The target is the DNA mismatch repair protein Vsr from Actinomycetes.

Target sequence: MRGNRGRDTAPEMRLRSMLHARGLRYRVSTRPMVEVRRTADVVFPRVKVAVFVDGCYWHGCPEHYRPASTNSEFWRQKIEGNKQRDETTNRLLGEAGWTVIRAWEHEDPAAVVERVARAVRSAGAG

Starting minibinder sequence: SEEEFEEAFDRLKAEVYAAYEAKLEEVRALGMSEDDIEDEMERFEDEQDYVMQRRLEEFRERLAQQ

In silico complex, binder last:
Amino acid sequence: MRGNRGRDTAPEMRLRSMLHARGLRYRVSTRPMVEVRRTADVVFPRVKVAVFVDGCYWHGCPEHYRPASTNSEFWRQKIEGNKQRDETTNRLLGEAGWTVIRAWEHEDPAAVVERVARAVRSAGAG
Amino acid sequence: SEEEFEEAFDRLKAEVYAAYEAKLEEVRALGMSEDDIEDEMERFEDEQDYVMQRRLEEFRERLAQQ
């Protein structure tokens, strides 16, 4: 196995490394469904689990969101639009039988890995 | 201080806004479809989110060592 030790600079790469260490097999940066033009960071196609890692500043994380003093209308509209797109994606994938997991970049990777592993086990049992 | 951090955050947002507009002009000039532009800009936002997180963390660390 070739890991990104010492060069892990992105949250999704850290998550992927930990999933790999747990023996989980996944596809990266893949559309769960062609009809939904959204790429998930991690996809388990067999069990229909899709994982999105959301950036805190462009998706309006409750912990890290700060109102902008300049260009405020741009930031407000962009973040609201991203949130709406995320909600629509979750709904469409869910309607097609996918389990959608969204995690903030700031979340503890170990906790996220546990959520993913549980979802994969549950969806596979289905 | 918290005020110094907020000022740094505001400056960073202004830089990111400018970079976003420049990237959008760039991808539009390439003649991409609106759907492909949306995909490219989403990827750019993700990259910038990571950069913002790292720069703000580094700034907080410097303030904590004062």

All structures are modeled, and the effects on binding are computed estimates that have not been tested by experiment.

## Mutant 1

Glu6Leu replaces a glutamate in the binder's first helix that lies against target Arg66 and forms a salt bridge with it. The mutation is predicted to be neutral, and the starting design remains the running best. Leucine only grazes Arg66, which suggests that this ion pair contributes little.

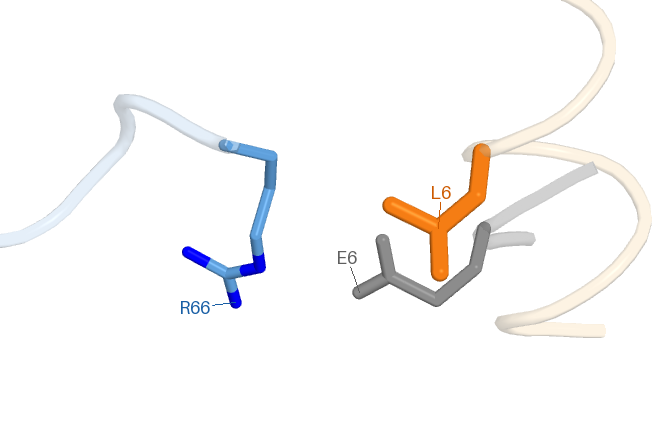
Glu6Leu beside target Arg66, with the old side chain in gray, the new one in orange and the target in blue. The close-ups each come from a single predicted structure, whose polar contacts are dashed; the text follows the consensus of the predictions, so the two can differ.

## Mutant 2

Tyr50Arg alters a second-helix tyrosine that rests on target Thr9, Ala10 and Pro11 and hydrogen-bonds to the Thr9 backbone. The calculation finds no clear difference, so the mutation is not retained. Arginine gives up these contacts for a salt bridge with target Glu12, apparently an even exchange.

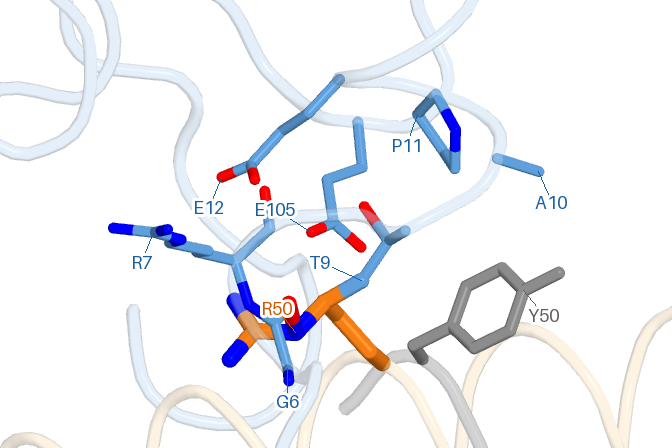
Tyr50Arg with target Thr9, Ala10, Pro11 and Glu12.

## Mutant 3

Glu38Asp shortens a second-helix side chain that pairs with target Arg38. It is expected neither to help nor to hurt, and is set aside. Aspartate makes no lasting contact, while binder Gln53 settles against target Tyr57. The salt bridge is probably dispensable, unless the new contact offsets its loss.

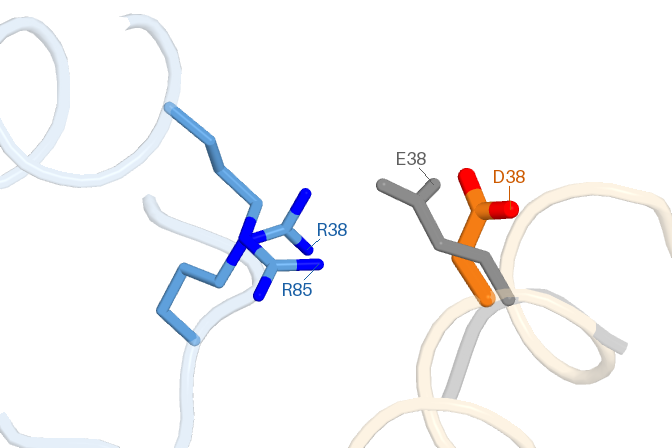
Glu38Asp near target Arg38 and Arg85.

## Mutant 4

Glu21Gln+Glu38Gln+Tyr50Arg changes both helices. Binder Glu21 only brushes target Phe74, Glu38 pairs with target Arg38, and Tyr50 covers target Thr9 through Pro11. The combination is favored by the calculation and becomes the running best.

Gln21 remains marginal, Gln38 leans on target Arg85, and Arg50 pairs with target Glu12. Binder Phe5 also reaches target Arg66. Since Tyr50Arg alone is neutral, the gain seems to require at least one of the glutamines, possibly acting together with the arginine.

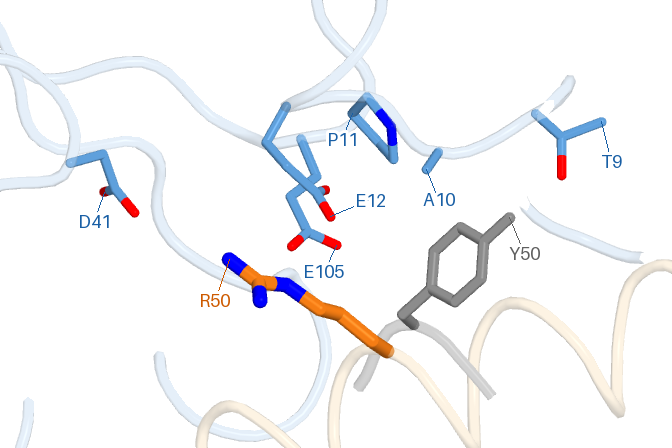
The Tyr50Arg component, with target Thr9 through Glu12, Asp41 and Glu105.

## Mutant 5

Gln48Ser shrinks a second-helix residue that lies against target Trp58. This mutation is predicted to be beneficial and is carried forward.

Serine forms a hydrogen bond with Trp58, so a small polar group may suit this spot better than a long, flexible amide. Elsewhere, binder Arg50 gains contact with target Ala10, while Phe5 leaves target Arg66 and Glu45 no longer packs against target Lys78.

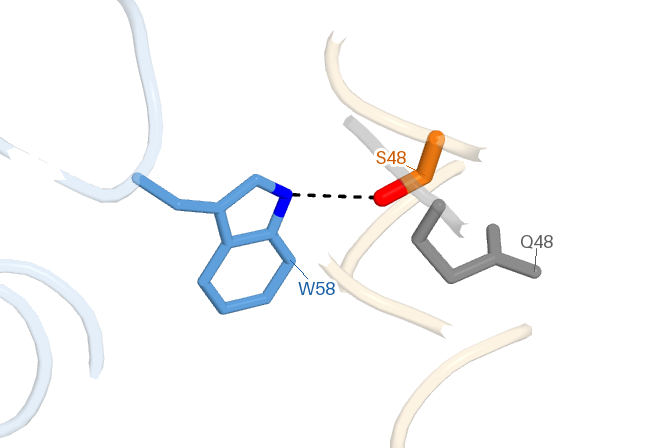
Gln48Ser next to target Trp58.

## Mutant 6

Phe9Tyr adds a hydroxyl to a first-helix ring that contacts target Tyr57 and Arg66. The mutant is about equal by the score, leaving the running best unchanged.

Tyrosine keeps both contacts and hydrogen-bonds to the Arg66 backbone. However, binder Lys13 loses its bond to the backbone of target Pro67, and Arg50 slips off target Ala10. These changes may cancel out.

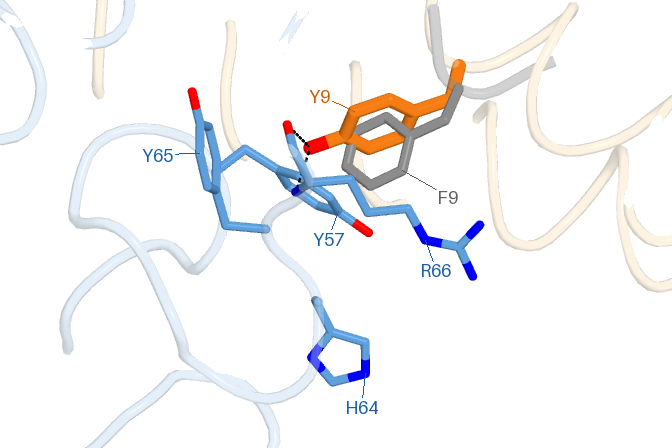
Phe9Tyr among target Tyr57, His64, Tyr65 and Arg66.

## Mutant 7

Lys13Met+Glu42Asp alters one residue in each helix. Lys13 hydrogen-bonds to the target backbone at Arg66 and Pro67 and lies along Ala68 and Trp75, while Glu42 bridges target Arg38 and Arg85. The pair is expected to help, and both mutations enter the running best.

Met13 keeps the Ala68 and Trp75 contacts without the hydrogen bonds, Asp42 keeps both salt bridges, and binder Phe5 returns to target Arg66. Methionine may avoid the cost of partly burying a charge, and aspartate may hold the arginines with less flexibility, but their contributions cannot be separated.

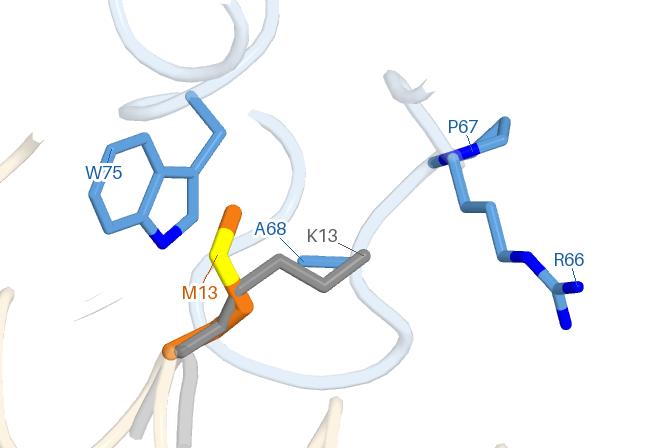
Lys13Met with target Arg66, Pro67, Ala68 and Trp75.

## Mutant 8

Glu2Gln+Gln53Ile replaces an acid near the binder's N terminus that pairs with target Arg66, and a second-helix glutamine that touches target Tyr57. The calculation disfavors this mutant, and it is discarded.

Gln2 disengages, while Ile53 contacts target Tyr57 and Glu105. Binder Phe5 loses target Arg66, and Asp42 loses target Arg38. Weaker charge pairing could be responsible, as could a nonpolar group placed against the Glu105 carboxylate.

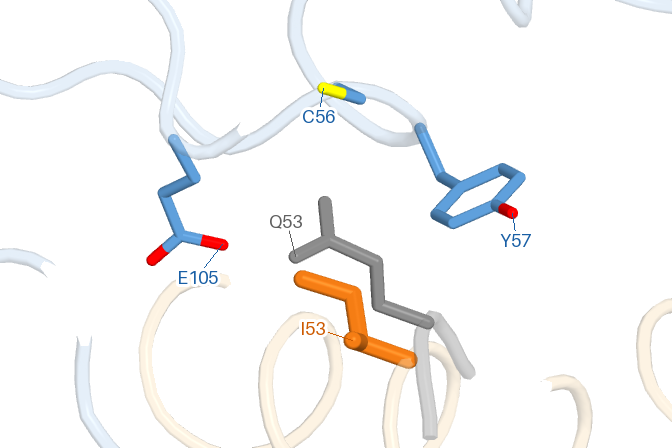
Gln53Ile near target Cys56, Tyr57 and Glu105.

## Mutant 9

Asp39Glu+Asp42Lys+Arg60Lys lies entirely in the second helix. Asp39 pairs with target Arg31, Asp42 pairs with target Arg38 and Arg85, and Arg60 sits near the similarly charged target Arg66. The set is predicted to be deleterious and is dropped.

Glu39 hardly reaches Arg31, and Lys60 only skims target His64. Lys42 touches Arg38 but loses both salt bridges, and binder Gln38 leaves Arg85. Reversing the charge beside these arginines is the likeliest cause, although it is not tested alone.

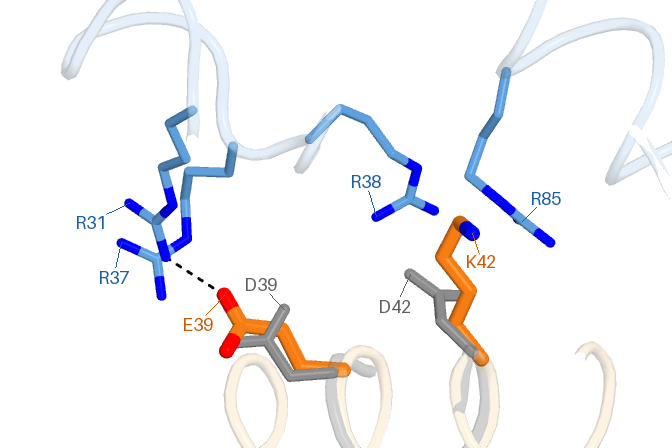
Asp42Lys and Asp39Glu with target Arg31, Arg37, Arg38 and Arg85.

## Mutant 10

In Met13Gln+Ala18Glu+Met52Phe, the original Met13 rests on target Ala68 and Trp75, Ala18 in the same helix has no stable partner, and Met52 in the second helix contacts target Tyr57. The mutant is inferior by the score and is not kept.

Gln13 retains its neighbors and bonds to the backbone of target Arg66, Phe52 spans Tyr57 and Trp75, and Glu18 stays free. Meanwhile, binder Asp49 loses its hydrogen bond to the backbone of target Trp58, and Asp42 loses target Arg38. The larger ring may shift the second helix, or position 13 may prefer a nonpolar residue.

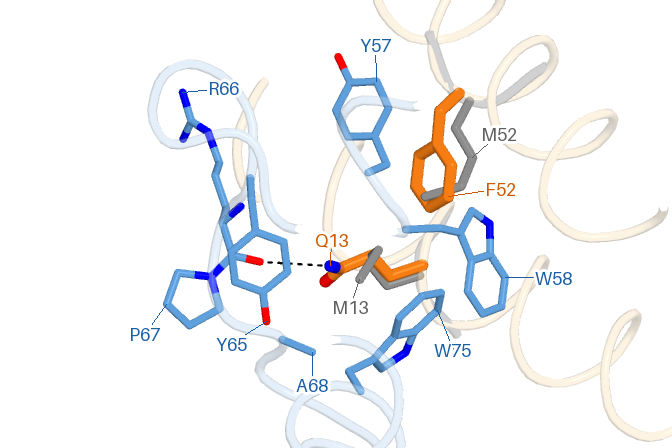
Met13Gln and Met52Phe with target Tyr57, Trp58, Arg66, Ala68 and Trp75.

## Mutant 11

Val16Ile+Arg50Thr+Arg54Tyr changes a first-helix valine seated on target Trp58 and Trp75, an arginine engaging target Thr9 and Glu12, and a second-helix arginine without regular contacts. The predicted effect is neutral, so the running best stands.

Ile16 keeps both tryptophans, Thr50 hydrogen-bonds to target Glu105, and Tyr54 finds no partner. Binder Phe44, Glu45 and Met52 add interactions with Trp58. Position 16 seems to tolerate a slightly larger aliphatic group, but why the added contacts bring no gain is unclear.

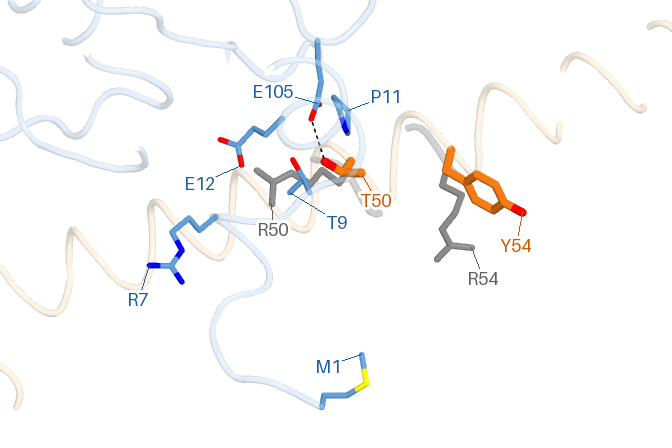
Arg50Thr and Arg54Tyr with target Thr9, Pro11, Glu12 and Glu105.

## Mutant 12

Phe9Tyr+Asp10Glu+Gln53Ala alters Phe9, which contacts target Tyr57 and Arg66, its neighbor Asp10, which hydrogen-bonds to the side chain and backbone of target Ser69, and Gln53, which lies on Tyr57. Superior by the score, this mutant becomes the running best.

Tyr9 adds a bond to the Arg66 backbone. Glu10 keeps the Ser69 bonds, reaches the backbone of target Thr70 and lies along target Ala68 and Ser69. Ala53 largely withdraws from Tyr57, and binder Met13 gains target Tyr65. Glutamate's longer reach into this loop is a plausible explanation, since Phe9Tyr alone is neutral in an earlier background, but no single mutation can be credited.

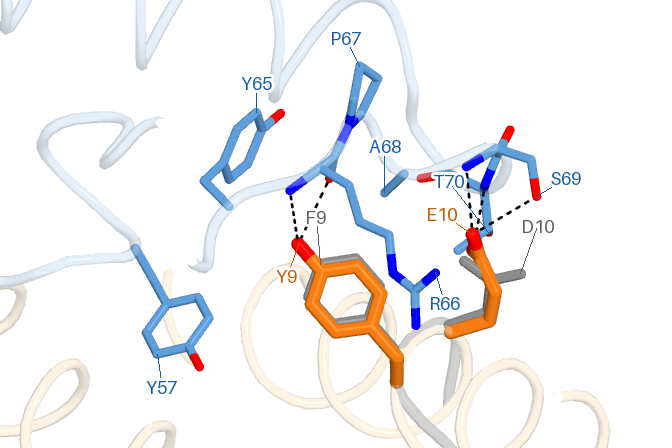
Asp10Glu and Phe9Tyr with target Tyr57 and Tyr65 through Thr70.

## Mutant 13

Asp42Leu+Glu45Val+Ala53Gly changes three second-helix residues. Asp42 bridges target Arg38 and Arg85. Glu45 lies on target Trp58, pairs with Lys78 and hydrogen-bonds to Asn82, while Ala53 just grazes target Tyr57. The combination is predicted to be strongly deleterious and is rejected.

Leu42 and Val45 merely rest against Arg85 and Trp58, respectively, and Gly53 remains peripheral. Binder Met13 and Gln38 also lose contacts. New links from binder Tyr20 to target Lys78 and from Arg50 to target Asp41 do not compensate. Removing two acids from a basic surface probably explains much of the loss, and glycine may also destabilize the helix.

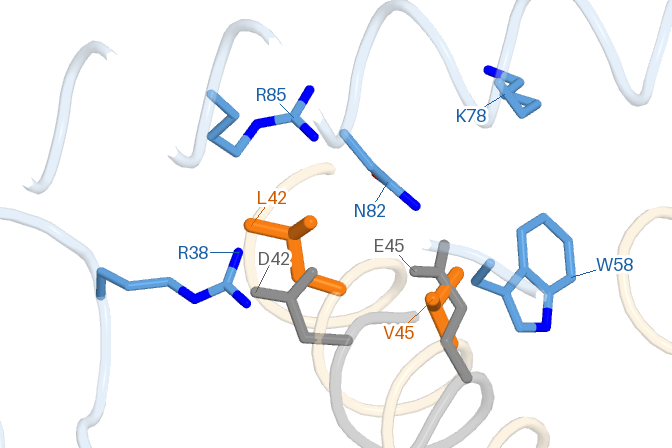
Glu45Val and Asp42Leu with target Arg38, Trp58, Lys78, Asn82 and Arg85.

## Mutant 14

Glu6Leu+Asp46Lys replaces Glu6, now only loosely in touch with target Arg66, and a second-helix aspartate with no persistent contact. The calculation neither favors nor disfavors the pair, and it is not adopted.

Leu6 settles on Arg66 as binder Phe5 leaves it. Lys46 forms salt bridges with target Glu12 and Asp41 and a hydrogen bond to the backbone of target Val53. The cost of stripping water from these charged groups may offset their attraction.

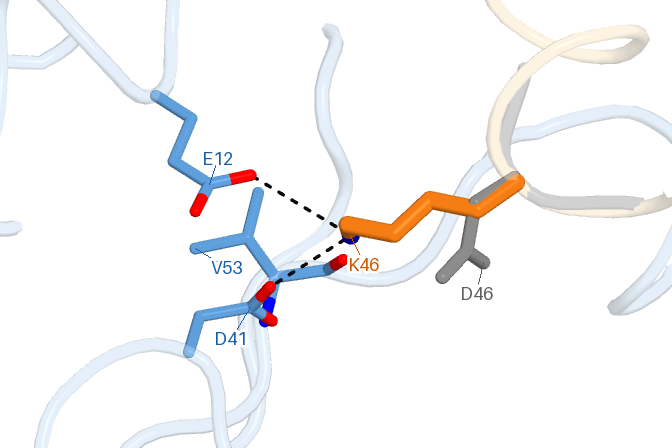
Asp46Lys with target Glu12, Asp41 and Val53.

## Mutant 15

Asp46Lys alone reverses the charge of the same unengaged aspartate. It is predicted to be neutral, and the running best is unchanged. Lysine again reaches target Asp41 and the Val53 backbone, though without the Glu12 salt bridge. This argues against Glu6Leu having masked a benefit in the preceding mutant.

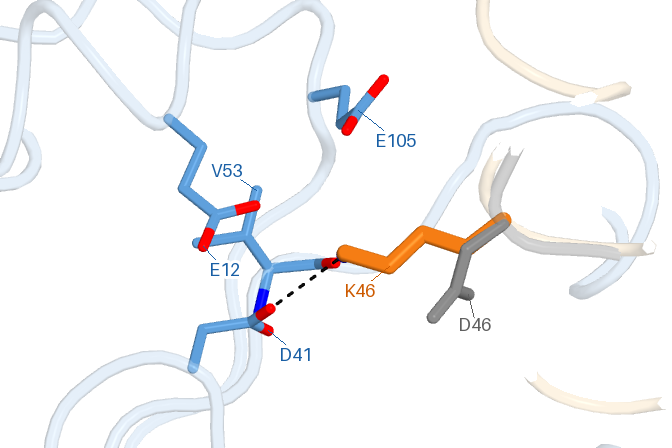
Asp46Lys near target Glu12, Asp41, Val53 and Glu105.

## Mutant 16

Glu7Val+Asp46Lys+Glu57Arg replaces one acid in the first helix and two in the second, none of which consistently touches the target. The mutant is comparable by the score and is set aside.

Lys46 repeats its interactions with target Asp41 and Val53, Val7 and Arg57 stay off the interface, and binder Met13 loses target Tyr65. A more positive overall charge appears to offer no advantage in itself.

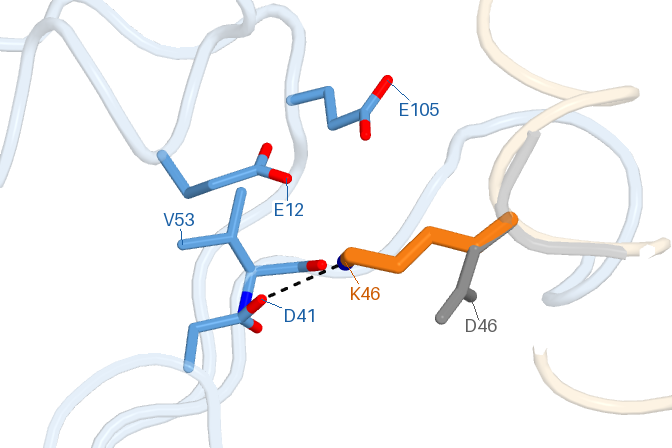
The Asp46Lys component, with target Glu12, Asp41, Val53 and Glu105.

## Mutant 17

In Glu3Ala+Ala14Gln+Arg43Val, first-helix Ala14 lightly touches target Thr70 and Asn71, while Glu3 and second-helix Arg43 lack stable contacts. Little change in binding is expected, and the mutations are not carried forward.

Gln14 lies against Thr70 and hydrogen-bonds to it, Ala3 and Val43 remain free, and binder Met13 loses target Tyr65. A hydrogen bond at the rim may be worth little more than the bonds to water it replaces.

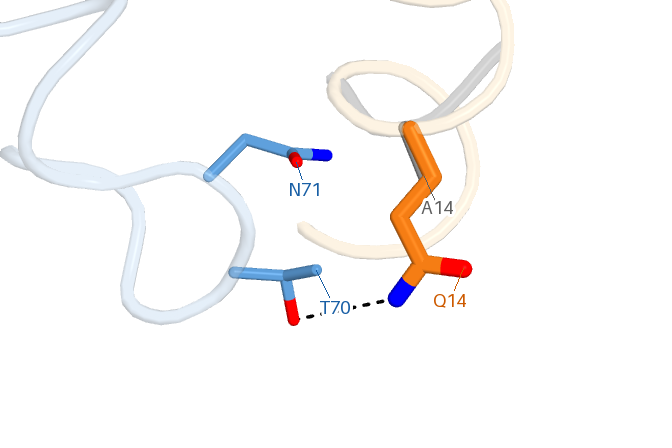
Ala14Gln beside target Thr70 and Asn71.

## Mutant 18

Met32Leu+Asp46Lys combines a change in the loop between the binder's helices with the charge reversal at position 46. Neither original residue holds a target contact. The calculation rates the pair as neutral, so the running best is retained.

Leu32 stays clear of the target. Lys46 engages target Asp41 and Val53 while binder Asp42 loses its bridge to target Arg38, perhaps an even trade.

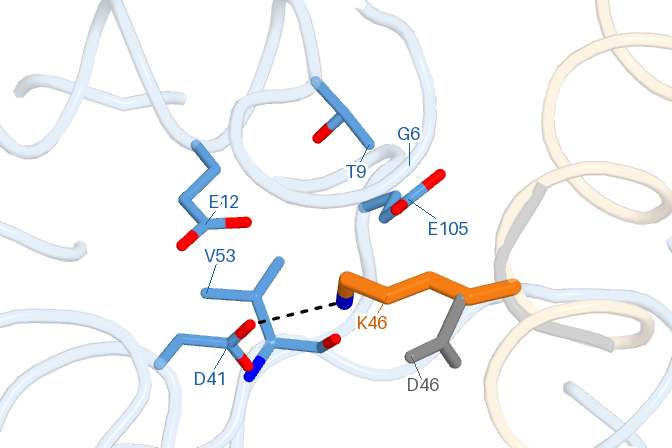
Asp46Lys with target Thr9, Glu12, Asp41 and Val53.

## Final design and preferences of the target

The best design overall is mutant 12, which is predicted to be far superior to the starting design. It carries Phe9Tyr+Asp10Glu+Lys13Met+Glu21Gln+Glu38Gln+Glu42Asp+Gln48Ser+Tyr50Arg+Gln53Ala.

Final sequence: SEEEFEEAYERLMAEVYAAYQAKLEEVRALGMSEDDIQDEMDRFEDESDRVMARRLEEFRERLAQQ

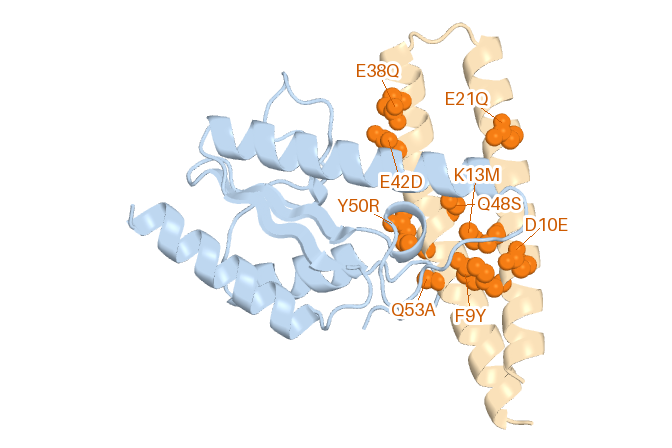
The final complex, with the target in pale blue, the binder in pale orange and the side chains that differ from the start as orange spheres.

The predictions favor a binder that covers the target's aromatic residues Tyr57, Trp58, Phe74 and Trp75 with aromatic and aliphatic side chains, here Tyr9, Met13, Val16, Tyr17, Tyr20, Met52 and Leu56. Small polar residues complete this core. Binder Asp49 bonds to the target backbone from Cys56 to Trp58, although it is never varied, and Ser48, the only beneficial mutation isolated on its own, bonds to Trp58. Along the target's loop from Arg66 to Thr70, the favored design reaches the backbone with the hydroxyl of Tyr9 and the carboxylate of Glu10.

The predictions also favor an acidic face on the second helix, where binder Asp35, Asp39, Asp42 and Glu45 meet target Arg31, Arg37, Arg38, Lys78 and Arg85. Position 38 needs no charge, and position 50 accepts tyrosine, arginine or threonine in the backgrounds tried.

The main changes to avoid are a basic or nonpolar residue at binder position 42 and a nonpolar one at 45. Loss of Glu2, glutamine at 13, phenylalanine at 52, and isoleucine or glycine at 53 also call for caution, though all these warnings come from combined mutations. Extra polar contacts from positions 14 and 46 bring no predicted gain.